Nanobody mutations at a helical site on an Enterobacteriaceae secretion activating protein

The site on this secretion activating protein from Enterobacteriaceae is a largely helical surface where leucine and valine side chains lie among charged and polar ones. A binder has to cover the greasy atoms without stranding their polar neighbours, which need new partners if they lose contact with water. The binder here is a nanobody of 113 residues. All structures are computed, and each change in binding is a prediction model's rating of the interface, not a measurement.

Target: MNPIIDGIIALEGGYVFNPKDKGGATHWGITEATARAHGYAGDMRDLTRTEAYAILEEDYWIKPGFDVISTLSWPVSFELCDAAVNIGAYHPSAWLQRWLNVFNHEGKRYPDIHVDGNIGPRTLAALEHYLVRRGQEGEAVLVKALNCSQGEYYLNVAEKTTTTNNLFMAGLRIE

Starting nanobody: DVQLVESGGGLVQPGGSLRLSCAASESDFRFLFMAWYRQGPGEQRELVAVIGPLGSTDYADSVKGRFTISRDNAKNMVYLLMSNLRPEDTAVYYCNRNTGGPWGQGTQVTVSS

In silico complex, binder last:
Amino acid sequence: MNPIIDGIIALEGGYVFNPKDKGGATHWGITEATARAHGYAGDMRDLTRTEAYAILEEDYWIKPGFDVISTLSWPVSFELCDAAVNIGAYHPSAWLQRWLNVFNHEGKRYPDIHVDGNIGPRTLAALEHYLVRRGQEGEAVLVKALNCSQGEYYLNVAEKTTTTNNLFMAGLRIE
Amino acid sequence: DVQLVESGGGLVQPGGSLRLSCAASESDFRFLFMAWYRQGPGEQRELVAVIGPLGSTDYADSVKGRFTISRDNAKNMVYLLMSNLRPEDTAVYYCNRNTGGPWGQGTQVTVSS
């Protein structure tokens, strides 16, 4: 059970439908459009918590490849997923790739990888090489590095928009 | 708790080879980063080799090109193939997770003519 996914479901709550909202009904934080894209054909009122969990897990854990990252490092996978539920998977995945390139000792420990935001075999190999070399200490450094990238991202968003953006507050876990 | 049983040590002449084995009882073994360590007389325990779940490896400079770490996830085994052994490789060899933890008895490797 992924606690980030459970937290989304608990926060988003129950069924919501506004006839003036072109997005349609929402249940468990799942829009009707998203549910249909995942093959749900039923009434949105009947969408179960278990079905909503499966949809969110697919989009924010499995499709981005964070489930596979978690077999190498739960803390890294958790950080990536936590960011992704707020801003999508592209930026967190690209941050991981950029930091792995920075930490490869100018390519001497493992080659640079393509920074494309897609967690594939080359990204996984780079992460594993990093961790066999650096261990738990390197794992903690990488998590901190990802947090720095996230902070800079939200700072840039705040500078370009109103400073009371709800996404900014949620992403930094600031009340 | 993980239980680890090292075996395969012994007395060998310089230039010889040995294969160490480590039996692990951990059910999530296939997800663990595993390592070999060694401790020579009067020395601190040092990391010798690490292997990740996907098969990436890293080695101490002193053993690169001579030692090979491998794993068999079906049997919950980690191996260390030691080739071209030198007297300075004499030590008690320990298997563990790369994060450390409770240590087993180890297996003695003695390289002497």

Numbering runs sequentially along each chain and follows no antibody scheme. In the starting model, the nanobody's Phe33 in CDR1 and much of CDR2 face the target's Leu72 and its helix from Glu128 to Arg133, while CDR3 reaches Gln136. Mutated residues always belong to the nanobody, and their contact partners to the target. The starting design is the first lead.

1. Leu54Asn and Ser56Phe both alter CDR2. Leu54 lies against Leu72 and Glu128, Ser56 lies against Glu128 and His129, and both hydrogen-bond to Glu128. The pair scores far below the starting design, and the model cannot place the nanobody reliably. Lost nonpolar contact at 54 or crowding at 56 could be responsible.

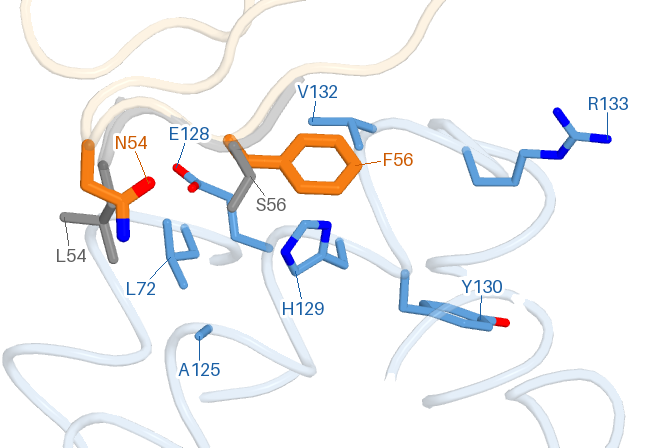
Leu54Asn and Ser56Phe overlaid on the earlier pose near Leu72, Glu128 and His129, with old side chains gray, new ones orange and target residues blue. Here and below, any dashes link polar atoms that lie close in one sampled model; the description keeps to bonds found in a majority of the models.

2. Phe33Ile is combined with Asp58Phe. The Phe33 ring touches Leu72, Glu128, Leu131 and Val132, while Asp58, in CDR2, rests on Val132 and forms a salt bridge with Arg133. This variant is expected to be a much weaker binder, with no dependable binding geometry. It gives up both a ring and a charge pair, and their costs cannot be separated.

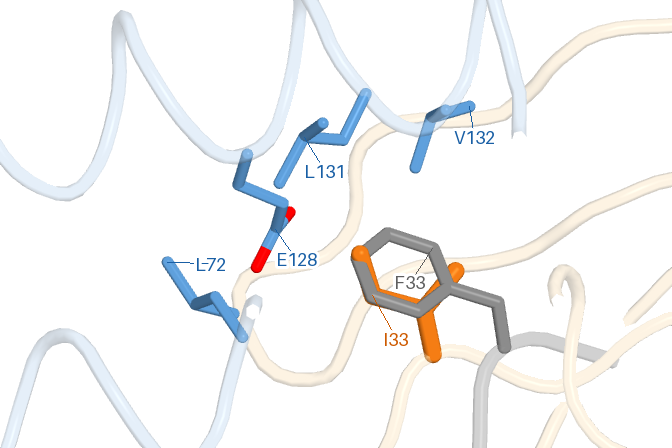
Phe33Ile with target Leu72, Glu128, Leu131 and Val132.

3. Leu54Tyr enlarges the CDR2 side chain that meets Leu72 and Glu128. The mutation is predicted to be beneficial and becomes the current lead. Tyr54 keeps those contacts and the backbone hydrogen bond to Glu128, and adds a hydrogen bond to Thr71. Tyrosine probably suits this spot because its ring covers nonpolar surface while its hydroxyl reaches a polar neighbour.

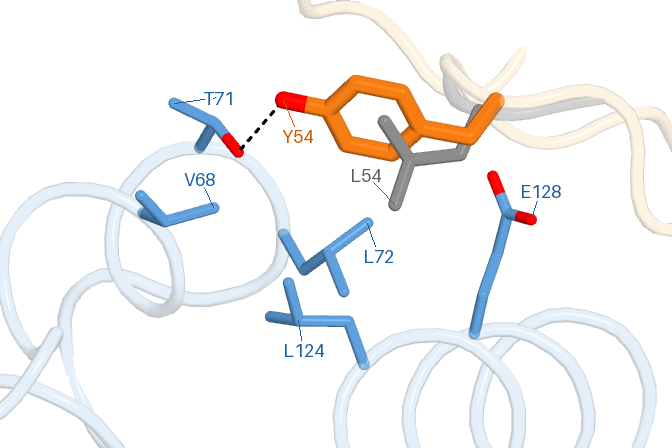
Leu54Tyr with target Thr71, Leu72, Leu124 and Glu128.

4. Asp58Glu adds a methylene to the acid that touches Val132 and pairs with Arg133. It scores below the current lead. Glu58 retains both interactions, so the contacts do not explain the drop, though a longer, more flexible side chain may cost more to hold in place.

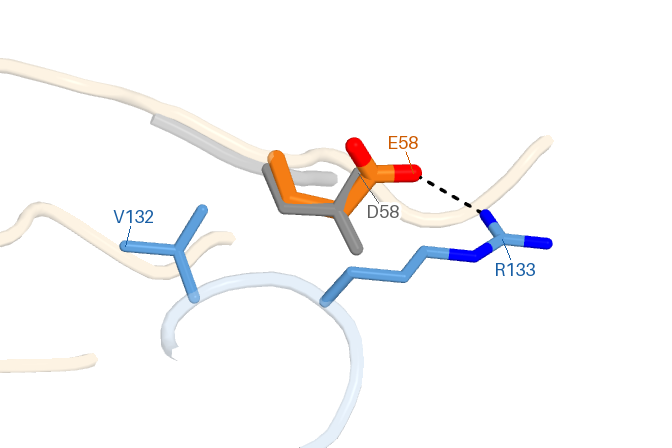
Asp58Glu with target Val132 and Arg133.

5. Pro53Lys replaces the CDR2 proline that sits against Leu72 and Glu128. The calculation strongly disfavors it and finds no convincing complex. Although lysine could in principle pair with Glu128, it also brings charge close to Leu72 and removes a backbone restraint that may shape the loop.

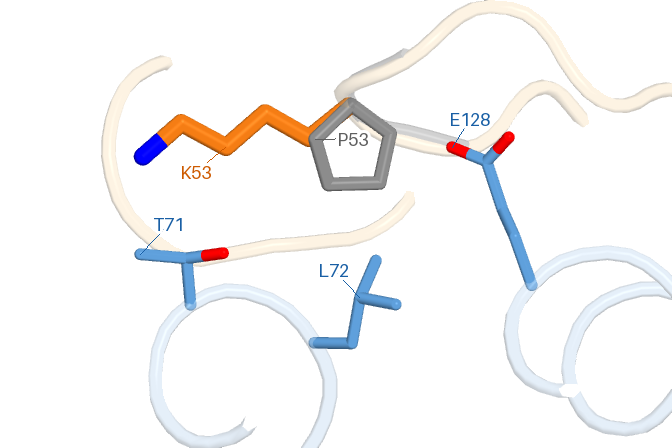
Pro53Lys overlaid on the earlier pose, with target Thr71, Leu72 and Glu128.

6. Phe33Leu and Tyr54Phe are tried together. One removes the ring touching Leu72, Glu128, Leu131 and Val132, and the other removes the hydroxyl that can bond to Thr71. The variant scores far below the current lead, and its placement is uncertain. Since Leu54 held a pose without that hydroxyl, suspicion falls more on position 33, but this round does not isolate it.

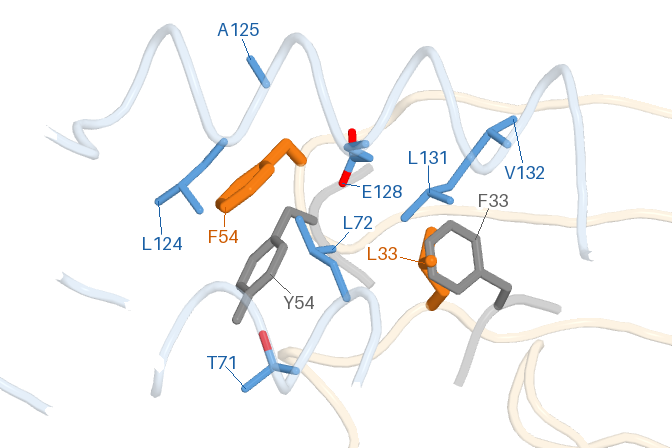
Phe33Leu and Tyr54Phe with target Thr71, Leu72, Glu128, Leu131 and Val132.

7. Tyr54Glu puts an acid in place of the ring that covers Leu72 and Glu128 and bonds to Thr71. It is predicted to be strongly deleterious, leaving no trustworthy pose. A carboxylate would be a poor cover for Leu72 and could repel Glu128.

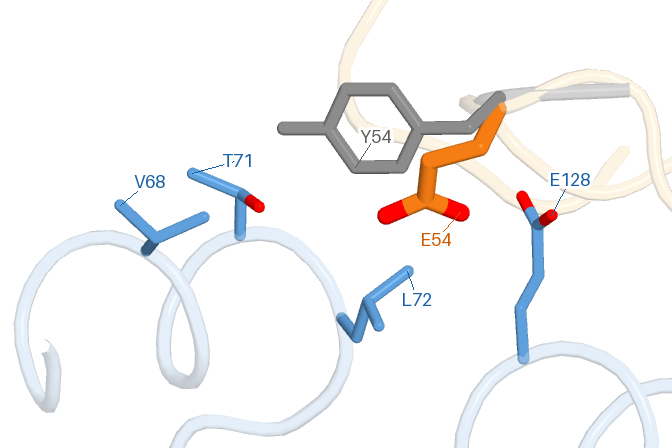
Tyr54Glu overlaid on the earlier pose, with target Val68, Thr71, Leu72 and Glu128.

8. Tyr54Thr keeps a hydroxyl, on a much shorter side chain, at the position facing Thr71, Leu72 and Glu128. A much weaker binder is expected, and again the model settles on no clear arrangement. Taken with leucine, tyrosine and glutamate, this suggests that position 54 needs a sizeable nonpolar body, with the hydroxyl as an extra.

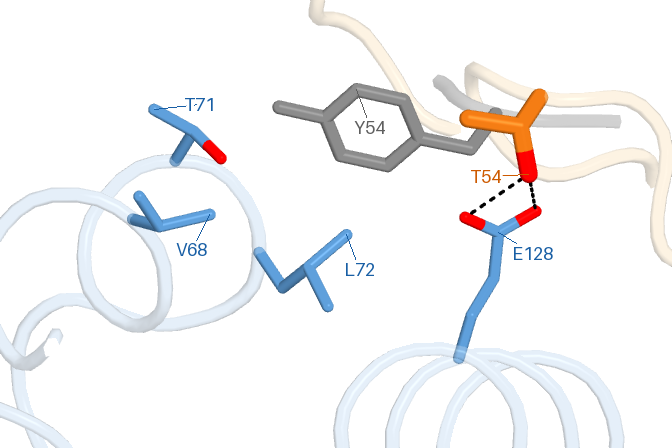
Tyr54Thr with target Val68, Thr71, Leu72 and Glu128.

9. Phe33Tyr comes with Gly52Lys. Phe33 spans Leu72, Glu128, Leu131 and Val132, whereas Gly52, in CDR2, only grazes Glu128 and Val132. The combination is heavily disfavored by the calculation and yields no reliable complex. Both mutations add polar atoms where space may be limited, and either could be the cause.

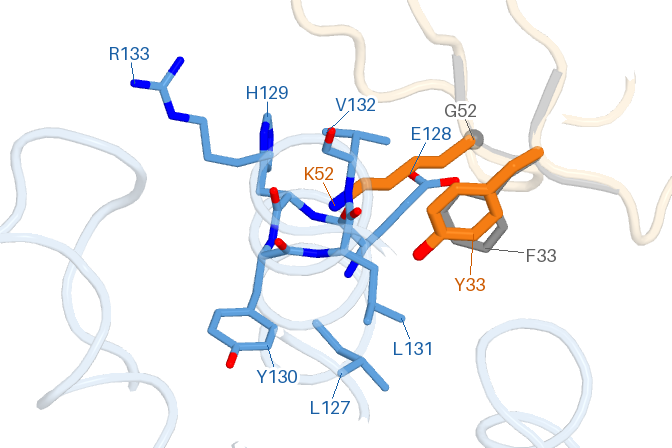
Phe33Tyr and Gly52Lys overlaid on the earlier pose, with target Glu128, Leu131 and Val132.

10. Thr99Leu makes the CDR3 residue touching Gln136 larger and purely nonpolar. It scores far below the current lead. Leu99 still touches Gln136, so the contacts leave the size of the loss unexplained. A polar side chain may simply suit this neighbour better.

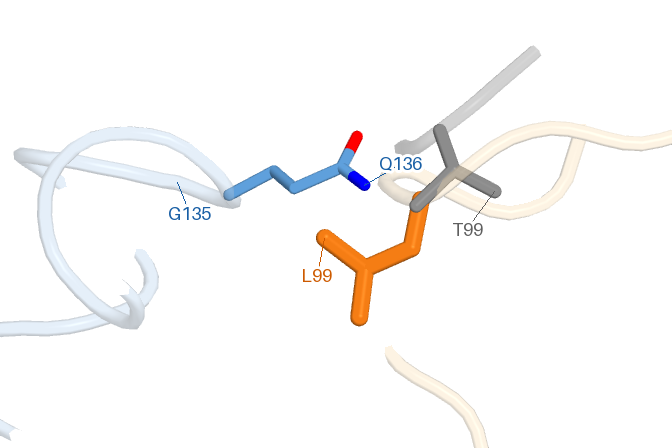
Thr99Leu with target Gly135 and Gln136.

11. Phe33Tyr is now made alone, adding a hydroxyl to the ring among Leu72, Glu128, Leu131 and Val132. It is predicted to be strongly deleterious, with no well-defined pose. The snug, largely nonpolar surroundings probably offer the hydroxyl neither room nor a partner. This mutation could account for round 9 by itself, so that round says little about Lys52.

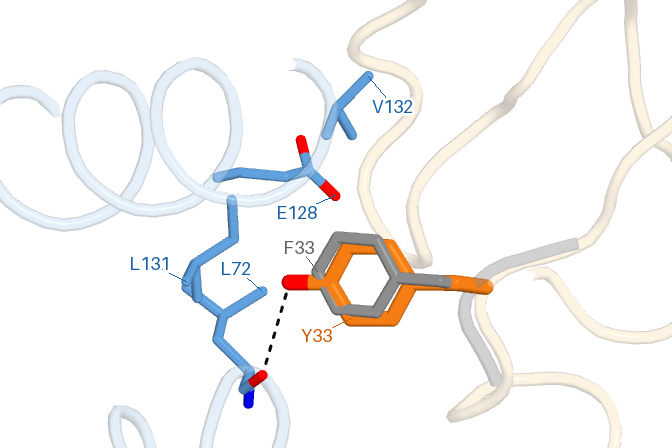
Phe33Tyr with target Leu72, Glu128, Leu131 and Val132.

12. Asn98Val changes a CDR3 residue that only brushes Leu131 and Gly135. The variant is expected to be a weaker binder. Val98 makes no consistent contact with the target, and the neighbouring Thr99 loses its contact with Gln136. The short, branched side chain may shift the loop while being unable to reach the target itself.

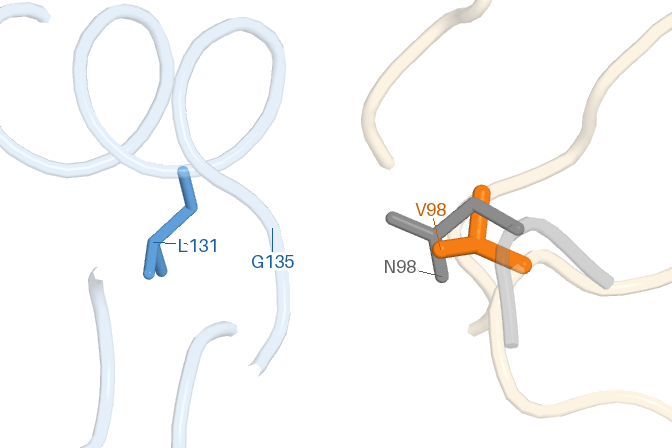
Asn98Val with target Leu131 and Gly135.

13. Ser56Ala is paired with Thr99Gln. In the current lead, Ser56 hydrogen-bonds to Glu128 and touches His129 and Val132, while Thr99 touches Gln136. The pair is favored by the calculation, and both mutations join Tyr54 in the current lead. Ala56 loses the side-chain hydrogen bond but keeps the backbone one and the other contacts, and Gln99 still meets Gln136. The serine hydroxyl thus looks dispensable, but the contacts do not show which mutation brings the gain.

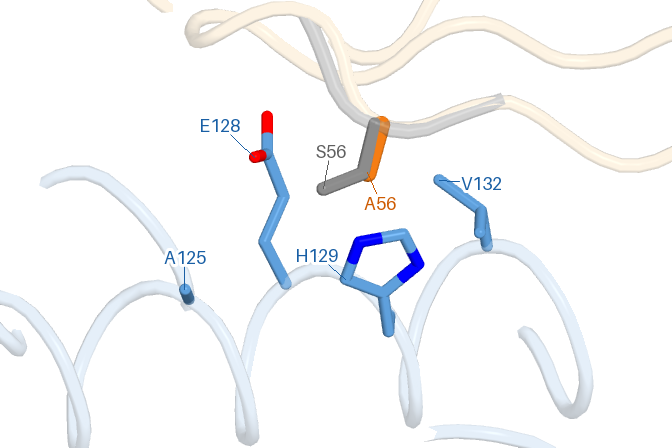
Ser56Ala with target Ala125, Glu128, His129 and Val132.

14. Val50Tyr and Gly52His introduce rings into CDR2, where Val50 rests on Val132 and Gly52 lies just within reach of Glu128 and Val132. The variant scores far below the current lead and cannot be positioned with confidence. One or both rings may prevent the loop from approaching the helix closely.

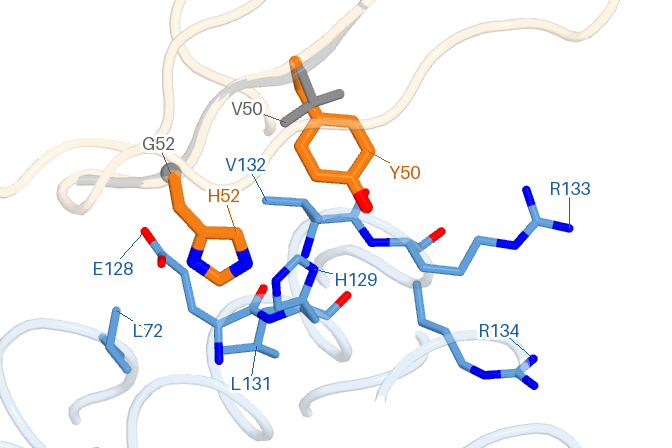
Val50Tyr and Gly52His overlaid on the earlier pose, with target Glu128, Leu131 and Val132.

15. Phe31Leu accompanies Asn98Tyr. Phe31, in CDR1, touches Thr71 in the current lead, and Asn98 makes only glancing contact with Leu131 and Gly135. Together they are predicted to be beneficial, and both are carried into the current lead. Leu31 keeps the Thr71 contact. Tyr98 lies against Val132 and Gly135 and hydrogen-bonds to the Val132 backbone, while Gln99 gains contact with Gly135 and a hydrogen bond to the Gln136 backbone. Tyrosine's reach, which valine lacks, may help seat CDR3 at the end of the helix, though neither mutation is tested alone.

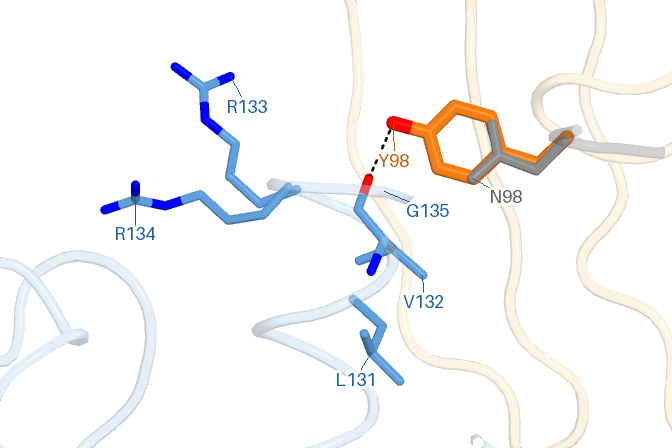
Asn98Tyr with target Leu131, Val132 and Gly135.

16. Leu31Ile and Gly52Glu change the leucine touching Thr71 and the glycine skimming Glu128 and Val132. The result is expected to be a much weaker binder, and no credible pose emerges. An acid crowded against Glu128 is a plausible cause, but the altered branching at 31 may also contribute.

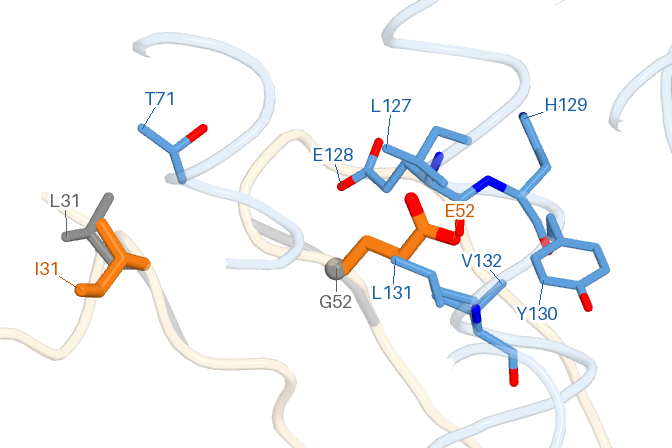
Leu31Ile and Gly52Glu overlaid on the earlier pose, with target Thr71, Glu128 and Val132.

The best design overall is the lead from round 15, carrying Phe31Leu, Leu54Tyr, Ser56Ala, Asn98Tyr and Thr99Gln. It scores far above the starting nanobody, and its interface is predicted with confidence.

Final nanobody: DVQLVESGGGLVQPGGSLRLSCAASESDFRLLFMAWYRQGPGEQRELVAVIGPYGATDYADSVKGRFTISRDNAKNMVYLLMSNLRPEDTAVYYCNRYQGGPWGQGTQVTVSS

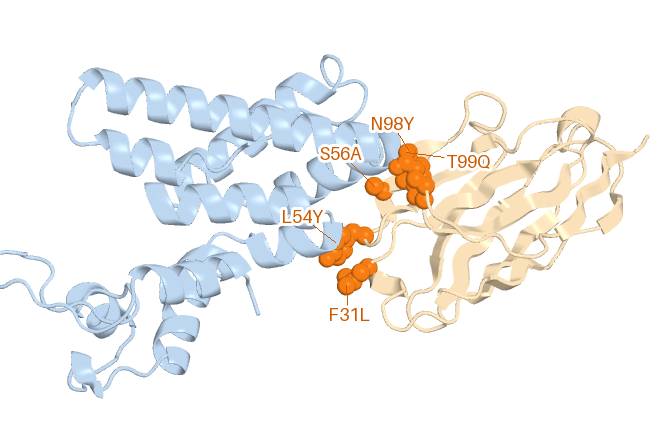
The final complex, with the target pale blue, the nanobody pale orange and side chains that differ from the start as orange spheres.

For this target, the predictions favor nonpolar cover over Leu72, Leu131 and Val132, with polar groups placed where they find partners. On the nanobody, that means phenylalanine at 33, proline at 53, and tyrosine at 54 to cover Leu72 and bond to Thr71. The backbone of residues 54 to 56 holds the target's Glu128, and alanine suffices at 56. Aspartate is preferred to glutamate at 58, opposite Arg133. Tyr98 and Gln99 supply hydrogen bonds to the target backbone around Gly135, and leucine is accepted at 31, although each of these three arrives as part of a pair.

The calculations argue against tyrosine at 33, lysine at 53, glutamate or threonine at 54, valine at 98 and leucine at 99. Aliphatic residues at 33 and larger ones at 50, 52 and 56 also look risky, but that evidence comes only from double mutations.